# Exploring mutations in a minibinder for a bacterial NUDIX protein

The target is a bacterial NUDIX domain-containing protein.

Target sequence: MLRIRSVEQVKTVEVVVRGILVHKDRILLTHKKGATNTFLPGGHIDFGEPARTALTREIKEELGVTVEVKDFLGVVEHSWEDEKGLNHEINLIFRMECEDLYAPKAPVPHESHLEFLWQRVDDLTSVKLEPSALIELLPRWLRQKPNTGWGSTVE

Starting binder: SAEEAEELLDRMAERANETYDFGEQLMEDNGIDSEELEEEVEEFAADAQTLIFNLRQAVAEASQ

This is the structural model for those sequences.
Amino acid sequence: MLRIRSVEQVKTVEVVVRGILVHKDRILLTHKKGATNTFLPGGHIDFGEPARTALTREIKEELGVTVEVKDFLGVVEHSWEDEKGLNHEINLIFRMECEDLYAPKAPVPHESHLEFLWQRVDDLTSVKLEPSALIELLPRWLRQKPNTGWGSTVE
Amino acid sequence: SAEEAEELLDRMAERANETYDFGEQLMEDNGIDSEELEEEVEEFAADAQTLIFNLRQAVAEASQ
Repeated sequence: MLRIRSVEQVKTVEVVVRGILVHKDRILLTHKKGATNTFLPGGHIDFGEPARTALTREIKEELGVTVEVKDFLGVVEHSWEDEKGLNHEINLIFRMECEDLYAPKAPVPHESHLEFLWQRVDDLTSVKLEPSALIELLPRWLRQKPNTGWGSTVE
Repeated sequence: SAEEAEELLDRMAERANETYDFGEQLMEDNGIDSEELEEEVEEFAADAQTLIFNLRQAVAEASQ
């Protein structure tokens, strides 16, 4: 019998969902407290979980509110190296809406290691939005028609 | 300590939101309909968020 099962930690490409929530020319961003970078709210998709459901669940966990997940906007592939080594993730980006979240009042996080802020869409660089490809993509996606490139057999 | 600094920053964030809410309440309660004042209250909130974001980074860097 061939011993081909992984014995060491095998790195995988992670799949995450992220939400774009815009109000009054500001987009909702988050960061780990003390970090220099920011990112879109969201997180990992659980096994068997539809991507849109994962986004709703992650926002409920982080902010205690229920968002409505809207149109798919696109994908950002991202790789970086940190203390844990090489990381690689696929970010699935959706528009979302929530009447309970509005600029400029910073939402109170339900996860104490996170902080949220309303950042102007025309100044995403000053808060080091990552993946950095989003700095160009977000303004463009916000100006274009909804993307019809999403399909699912699990929704 | 890092825990004390984080607690102070969290209190700053809470106070900034409270100040924003009070500004909005003052304008509503007194029938103040001023675009300039509304913008000033909103800019205060945005500036406070930026300050806190920068202060958290500075505290983290000082702890290295």

Nothing here is measured in a lab: the structures are computed, and each outcome reflects how a model rates the interface.

## Round 1: tryptophan in place of Gln49, glutamine in place of Arg56

On the binder's second helix, Gln49 hydrogen-bonds to the backbone of target Pro104 and Trp118, while Arg56 forms a salt bridge with target Glu115. What do an added ring and a removed charge do?

Result: The pair is predicted to diminish binding. The model cannot place the binder reliably. Losing either polar link could be responsible.

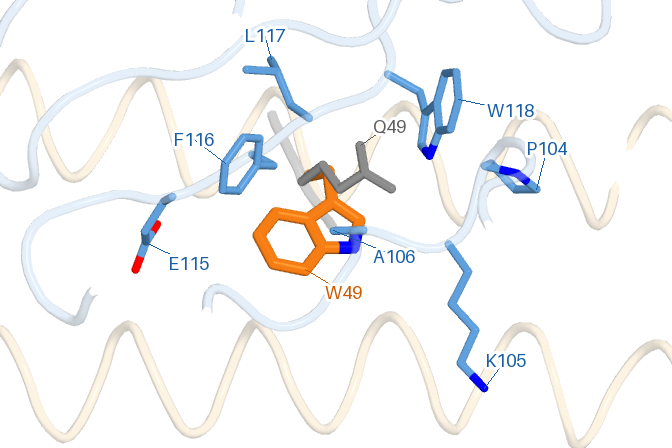
Tryptophan in place of Gln49 near target Pro104 and Trp118, with the old side chain gray, the new orange and target residues blue. Each close-up shows one of several predicted models, with close polar atoms joined by dashes; some don't hold up in repeat predictions, and the text doesn't count them.

## Round 2: leucine in place of Ala45

Binder Ala45, also on the second helix, rests against Pro104 in a target loop. How does a larger hydrophobic side chain fare?

Result: Computed binding goes down sharply. No trustworthy pose emerges, so contacts cannot explain the drop.

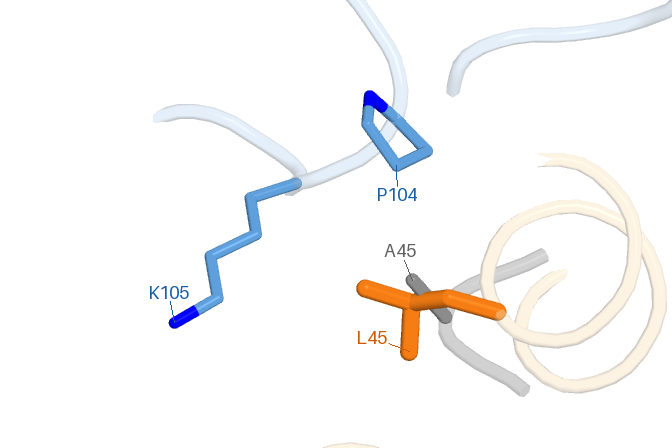
Leucine in place of Ala45, beside target Pro104 and Lys105.

## Round 3: lysine in place of Arg56

Binder Arg56 pairs with target Glu115 but also lies against the positive target Lys33. Does the kind of positive group matter?

Result: Lysine outperforms arginine in silico and enters the baseline. The binder shifts, and Lys56 keeps the salt bridge while clearing Lys33, which probably eases repulsion.

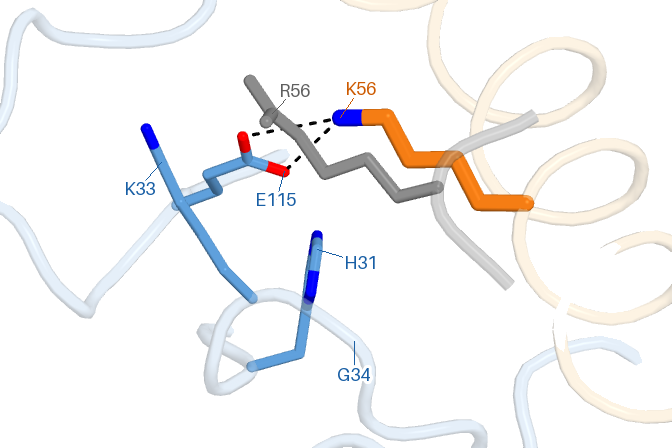
Lysine in place of Arg56, with target Lys33 and Glu115.

## Round 4: aspartate in place of Glu43

Binder Glu43, on the second helix, forms salt bridges with target Arg26 and Arg120, close to the negative target Asp25. What does shortening it do?

Result: The mutation is predicted to boost binding and is kept. Asp43 still reaches both arginines but avoids Asp25, plausibly preserving attraction with less repulsion.

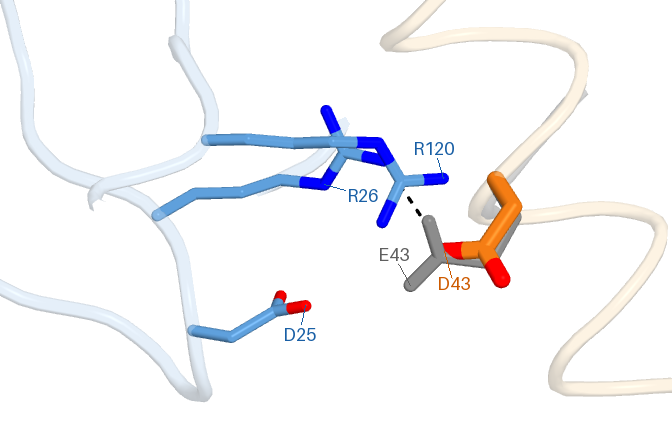
Aspartate in place of Glu43, with target Asp25, Arg26 and Arg120.

## Round 5: valine in place of Ala46

Binder Ala46 nestles against target Arg26 and Pro104. How does a branched side chain sit here?

Result: It scores far below the baseline. Val46 also reaches target Trp118, but binder Asp47 loses its salt bridge to Arg26 and the first helix loses contacts. The added bulk may unsettle this arrangement.

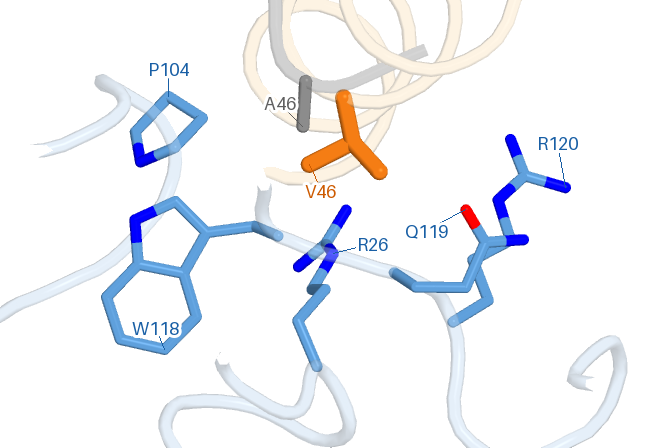
Valine in place of Ala46, among target Arg26, Pro104 and Trp118.

## Round 6: tyrosine in place of Asp21, isoleucine in place of Ala46

Binder Asp21, on the first helix, pairs with target Lys105, and Ala46 touches target Arg26 and Pro104. What follows from enlarging both?

Result: The combination is expected to hurt badly, and the binder's placement becomes uncertain. The lost charge pair, crowding at 46, or both may be to blame.

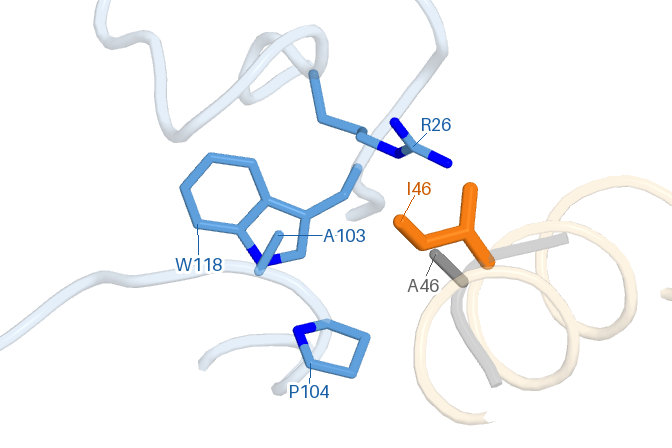
Isoleucine in place of Ala46, near target Arg26, Pro104 and Trp118.

## Round 7: methionine in place of Glu42, arginine in place of Gln57, histidine in place of Glu61

Along the binder's second helix, Glu42 pairs with target Lys24, Gln57 hydrogen-bonds to the backbone of target Thr36, and Glu61 pairs with target Lys128. How does a less acidic helix fare?

Result: Computed binding holds level, so the baseline stands. Met42 lies against target Lys24, Arg26, Ala103 and Pro104, Arg57 adds a backbone hydrogen bond to target Ser126, and His61 finds no lasting partner. The gains may offset the lost salt bridges.

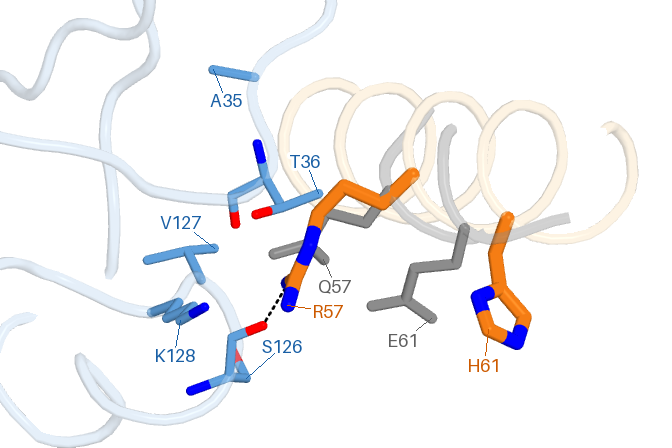
Arginine in place of Gln57 and histidine in place of Glu61, near target Thr36, Ser126 and Lys128.

## Round 8: leucine in place of Ala45, glutamine in place of Asn54

Binder Ala45 touches target Pro104, and Asn54, further along the helix, hydrogen-bonds to the backbone of target Ser126. What happens when both lengthen?

Result: Computed binding goes up, and both mutations are kept. Leu45 spans target Pro104 and Lys105, while Gln54 gains a further hydrogen bond to Ser126. Leucine fared poorly in round 2, so Gln54 or the intervening mutations may make the difference.

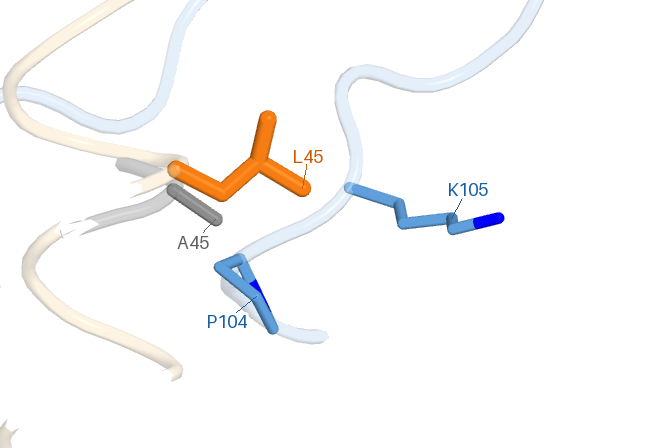
Leucine in place of Ala45, against target Pro104 and Lys105.

## Round 9: arginine in place of Gln57

Binder Gln57 touches target Thr36 and hydrogen-bonds to its backbone. What does arginine do alone?

Result: It ties with the baseline in silico and is set aside. Arg57 additionally reaches target Ser126 and Lys128, where like charges might cancel any benefit.

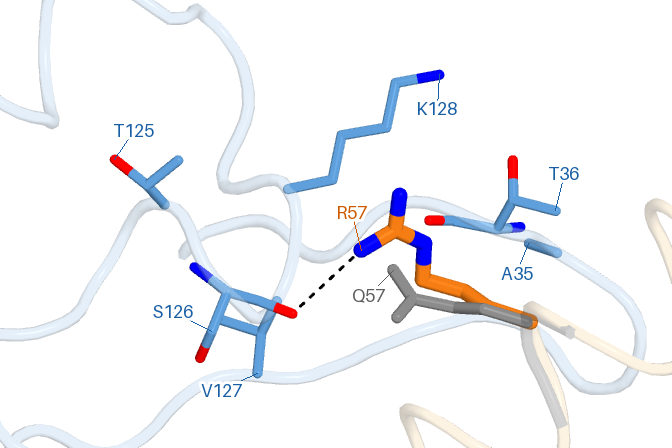
Arginine in place of Gln57, with target Thr36, Ser126 and Lys128.

## Round 10: tryptophan in place of Asn17, tyrosine in place of Phe53 and Gln54

On the binder's first helix, Asn17 grazes target Lys105. On the second, Phe53 sits among target His31, Thr36, Asn37, Thr38 and Val127, and Gln54 bonds to target Ser126. How do these aromatic replacements fare?

Result: They are predicted to diminish binding greatly, leaving no dependable pose. Crowding around position 53 is plausible, but no single mutation can be blamed.

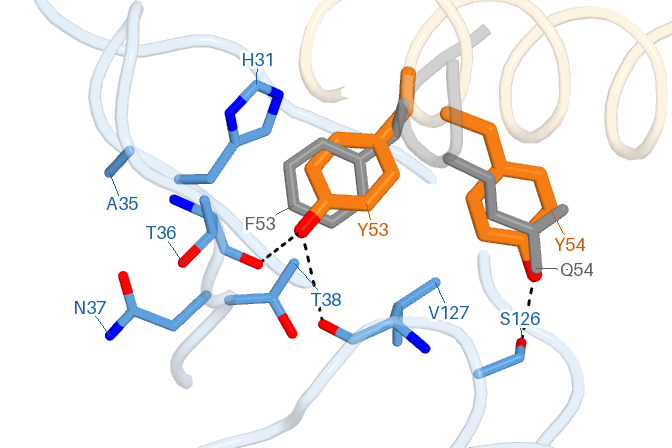
Tyrosine in place of Phe53 and Gln54, near target His31, Thr38, Ser126 and Val127.

## Round 11: leucine in place of Met27, isoleucine in place of Ala60

Binder Met27, on the first helix, has no regular target partner. Ala60, late in the second, brushes target Gly34 and Thr36. Do these hydrophobic swaps matter?

Result: The design scores about level with the baseline, which stays. Leu27 remains uninvolved, and Ile60 settles against both loop residues, apparently adding too little to register.

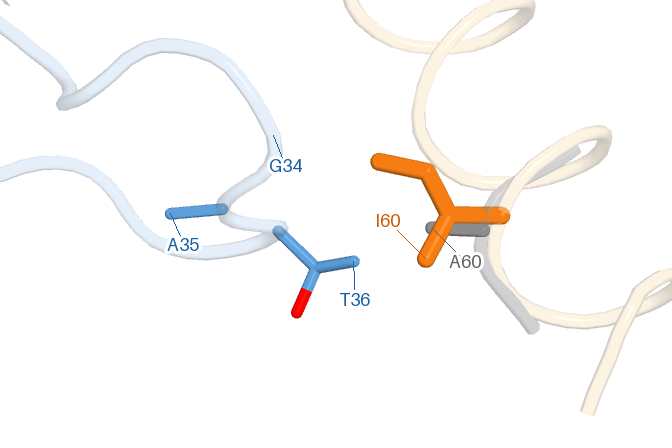
Isoleucine in place of Ala60, beside target Gly34, Ala35 and Thr36.

## Round 12: valine in place of Ala46

Binder Ala46 still touches target Arg26 and Pro104. How does valine fare with Leu45 and Gln54 present?

Result: Computed binding is essentially unchanged, and valine is not kept. Val46 reaches target Trp118 and binder Gln49 bonds to that residue's backbone, while binder Asp47 again loses target Arg26. The contrast with round 5 suggests that valine's effect depends on its surroundings.

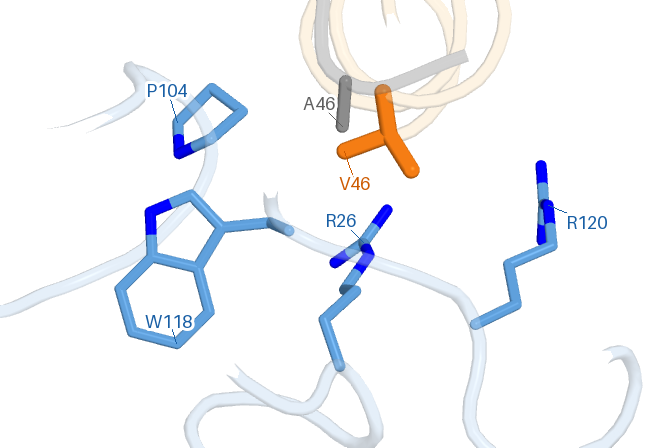
Valine in place of Ala46, with target Arg26, Pro104 and Trp118.

## Round 13: isoleucine in place of Ala60

Binder Ala60 only skims target Gly34 and Thr36. What does isoleucine do by itself?

Result: It is expected neither to help nor to hurt, so the baseline stands. Ile60 makes fuller contact with both, suggesting that the loop has room for it.

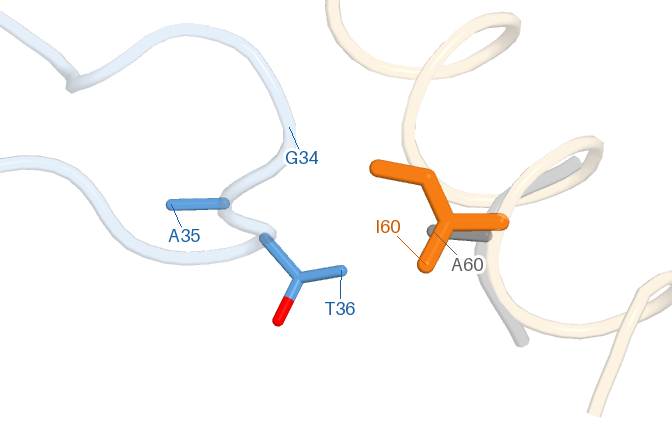
Isoleucine in place of Ala60, facing target Gly34 and Thr36.

## Round 14: phenylalanine in place of Tyr20, asparagine in place of Ala46, histidine in place of Asp47

Binder Tyr20, on the first helix, lies against target Pro104 and Lys105. Ala46 touches target Arg26 and Pro104, and Asp47 pairs with target Arg26 and Arg120. What does rearranging these polar groups do?

Result: The trio underperforms heavily in silico. Phe20 keeps tyrosine's contacts and Asn46 hydrogen-bonds to Arg26 and the Pro104 backbone, but His47 forms neither salt bridge. Removing an acid beside these arginines is a likely cost, though it is not tested alone.

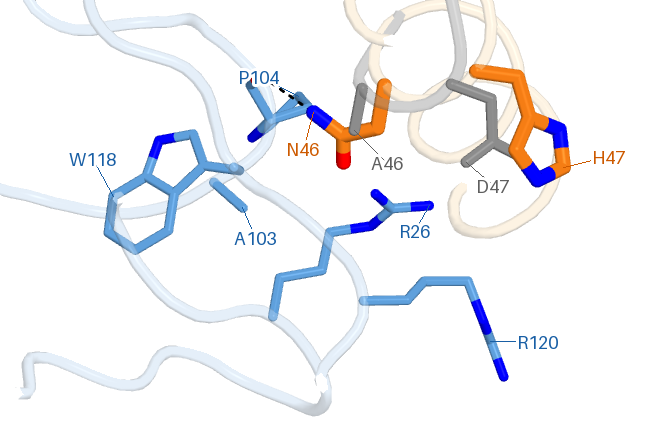
Asparagine in place of Ala46 and histidine in place of Asp47, near target Arg26, Pro104 and Arg120.

## Round 15: valine in place of Ala46, arginine in place of Gln57, isoleucine in place of Ala60

Binder Ala46 touches target Arg26 and Pro104, Gln57 bonds to target Thr36, and Ala60 skims the same loop. Each mutation alone is neutral on this baseline, so what do they do together?

Result: The combination is expected to help and becomes the baseline. Val46 reaches target Trp118, Arg57 lies against target Thr36 and Lys128, and Ile60 covers target Gly34, Ala35 and Thr36. Small packing gains along the helix may add up.

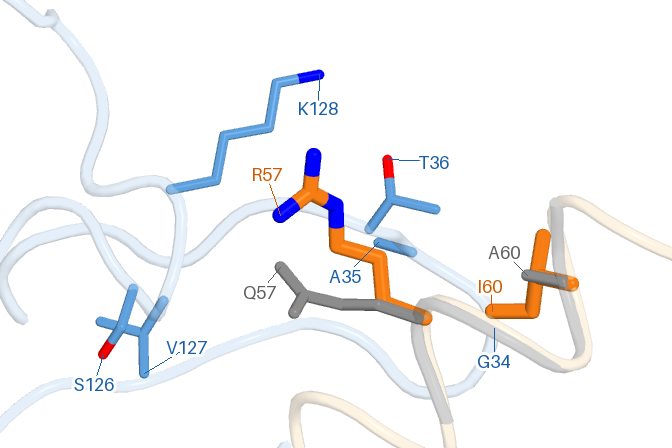
Arginine in place of Gln57 and isoleucine in place of Ala60, near target Gly34, Thr36 and Lys128.

## Round 16: serine in place of Glu42, phenylalanine in place of Leu45

Binder Glu42 now pairs with target Lys24 and Arg26, and Leu45 touches target Pro104 and Lys105. What comes of shrinking one and enlarging the other?

Result: Computed binding goes down, and the baseline stays. Both new residues touch only Pro104, and binder Gln49 loses its hydrogen bonds to the target backbone. Those losses and the missing salt bridges probably contribute.

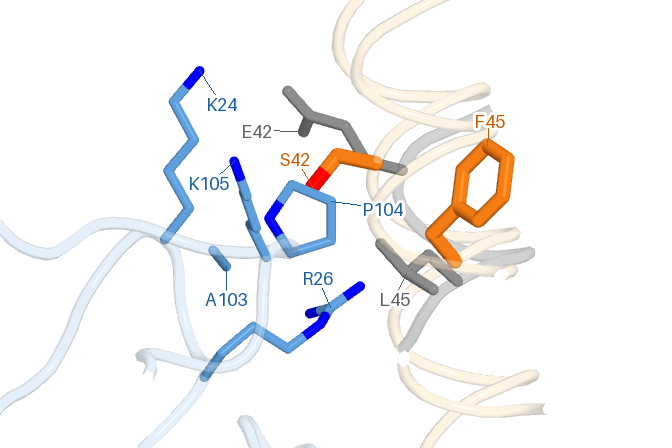
Serine in place of Glu42 and phenylalanine in place of Leu45, with target Lys24, Arg26 and Pro104.

## Round 17: lysine in place of Phe53

Binder Phe53 sits among target His31, Asn37, Thr38 and Val127. How does a flexible, charged chain compare with the ring?

Result: Lysine scores far below phenylalanine and is dropped. It hydrogen-bonds to His31 and the backbone of target Ala35 and Asn37, but this probably cannot repay the cost of losing the ring and partly burying a charge.

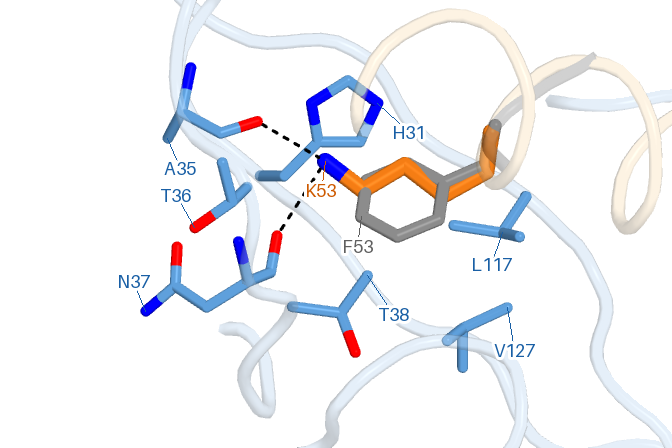
Lysine in place of Phe53, among target His31, Asn37, Thr38 and Val127.

## The final design

The best design comes from round 15 and scores far above the start, with a confidently predicted interface. It carries the mutations to Asp43, Leu45, Val46, Gln54, Lys56, Arg57 and Ile60.

Final binder: SAEEAEELLDRMAERANETYDFGEQLMEDNGIDSEELEEEVEDFLVDAQTLIFQLKRAVIEASQ

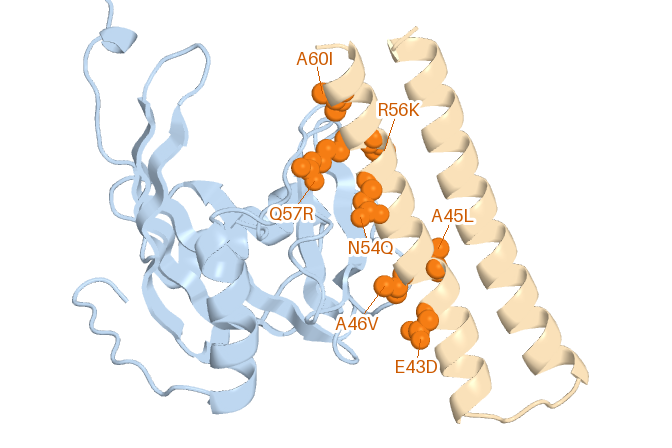
The final complex, with the target pale blue, the binder pale orange and the mutated side chains as orange spheres.

## What this target wants from a binder

The predictions favor an interface carried by the binder's second helix, with acids at 42, 43 and 47 facing target Lys24, Arg26 and Arg120. Aspartate suits 43, staying clear of target Asp25, and lysine suits 56, reaching target Glu115 while avoiding Lys33.

They also favor phenylalanine at binder position 53, against target His31 and Val127, and hydrogen-bonding side chains at 49, 50 and 54. Target Pro104 and Lys105 are met by binder Leu45 and Tyr20, with binder Asp21 pairing with the lysine. Leu45 and Val46 depend on context, and Val46, Arg57 and Ile60 show a predicted gain only when combined.

The clearest thing to avoid is lysine at 53. Adding large aromatics at the interface or removing the acids at 21, 42 or 47 also tends to accompany lower computed binding, though those mutations are only tried in groups.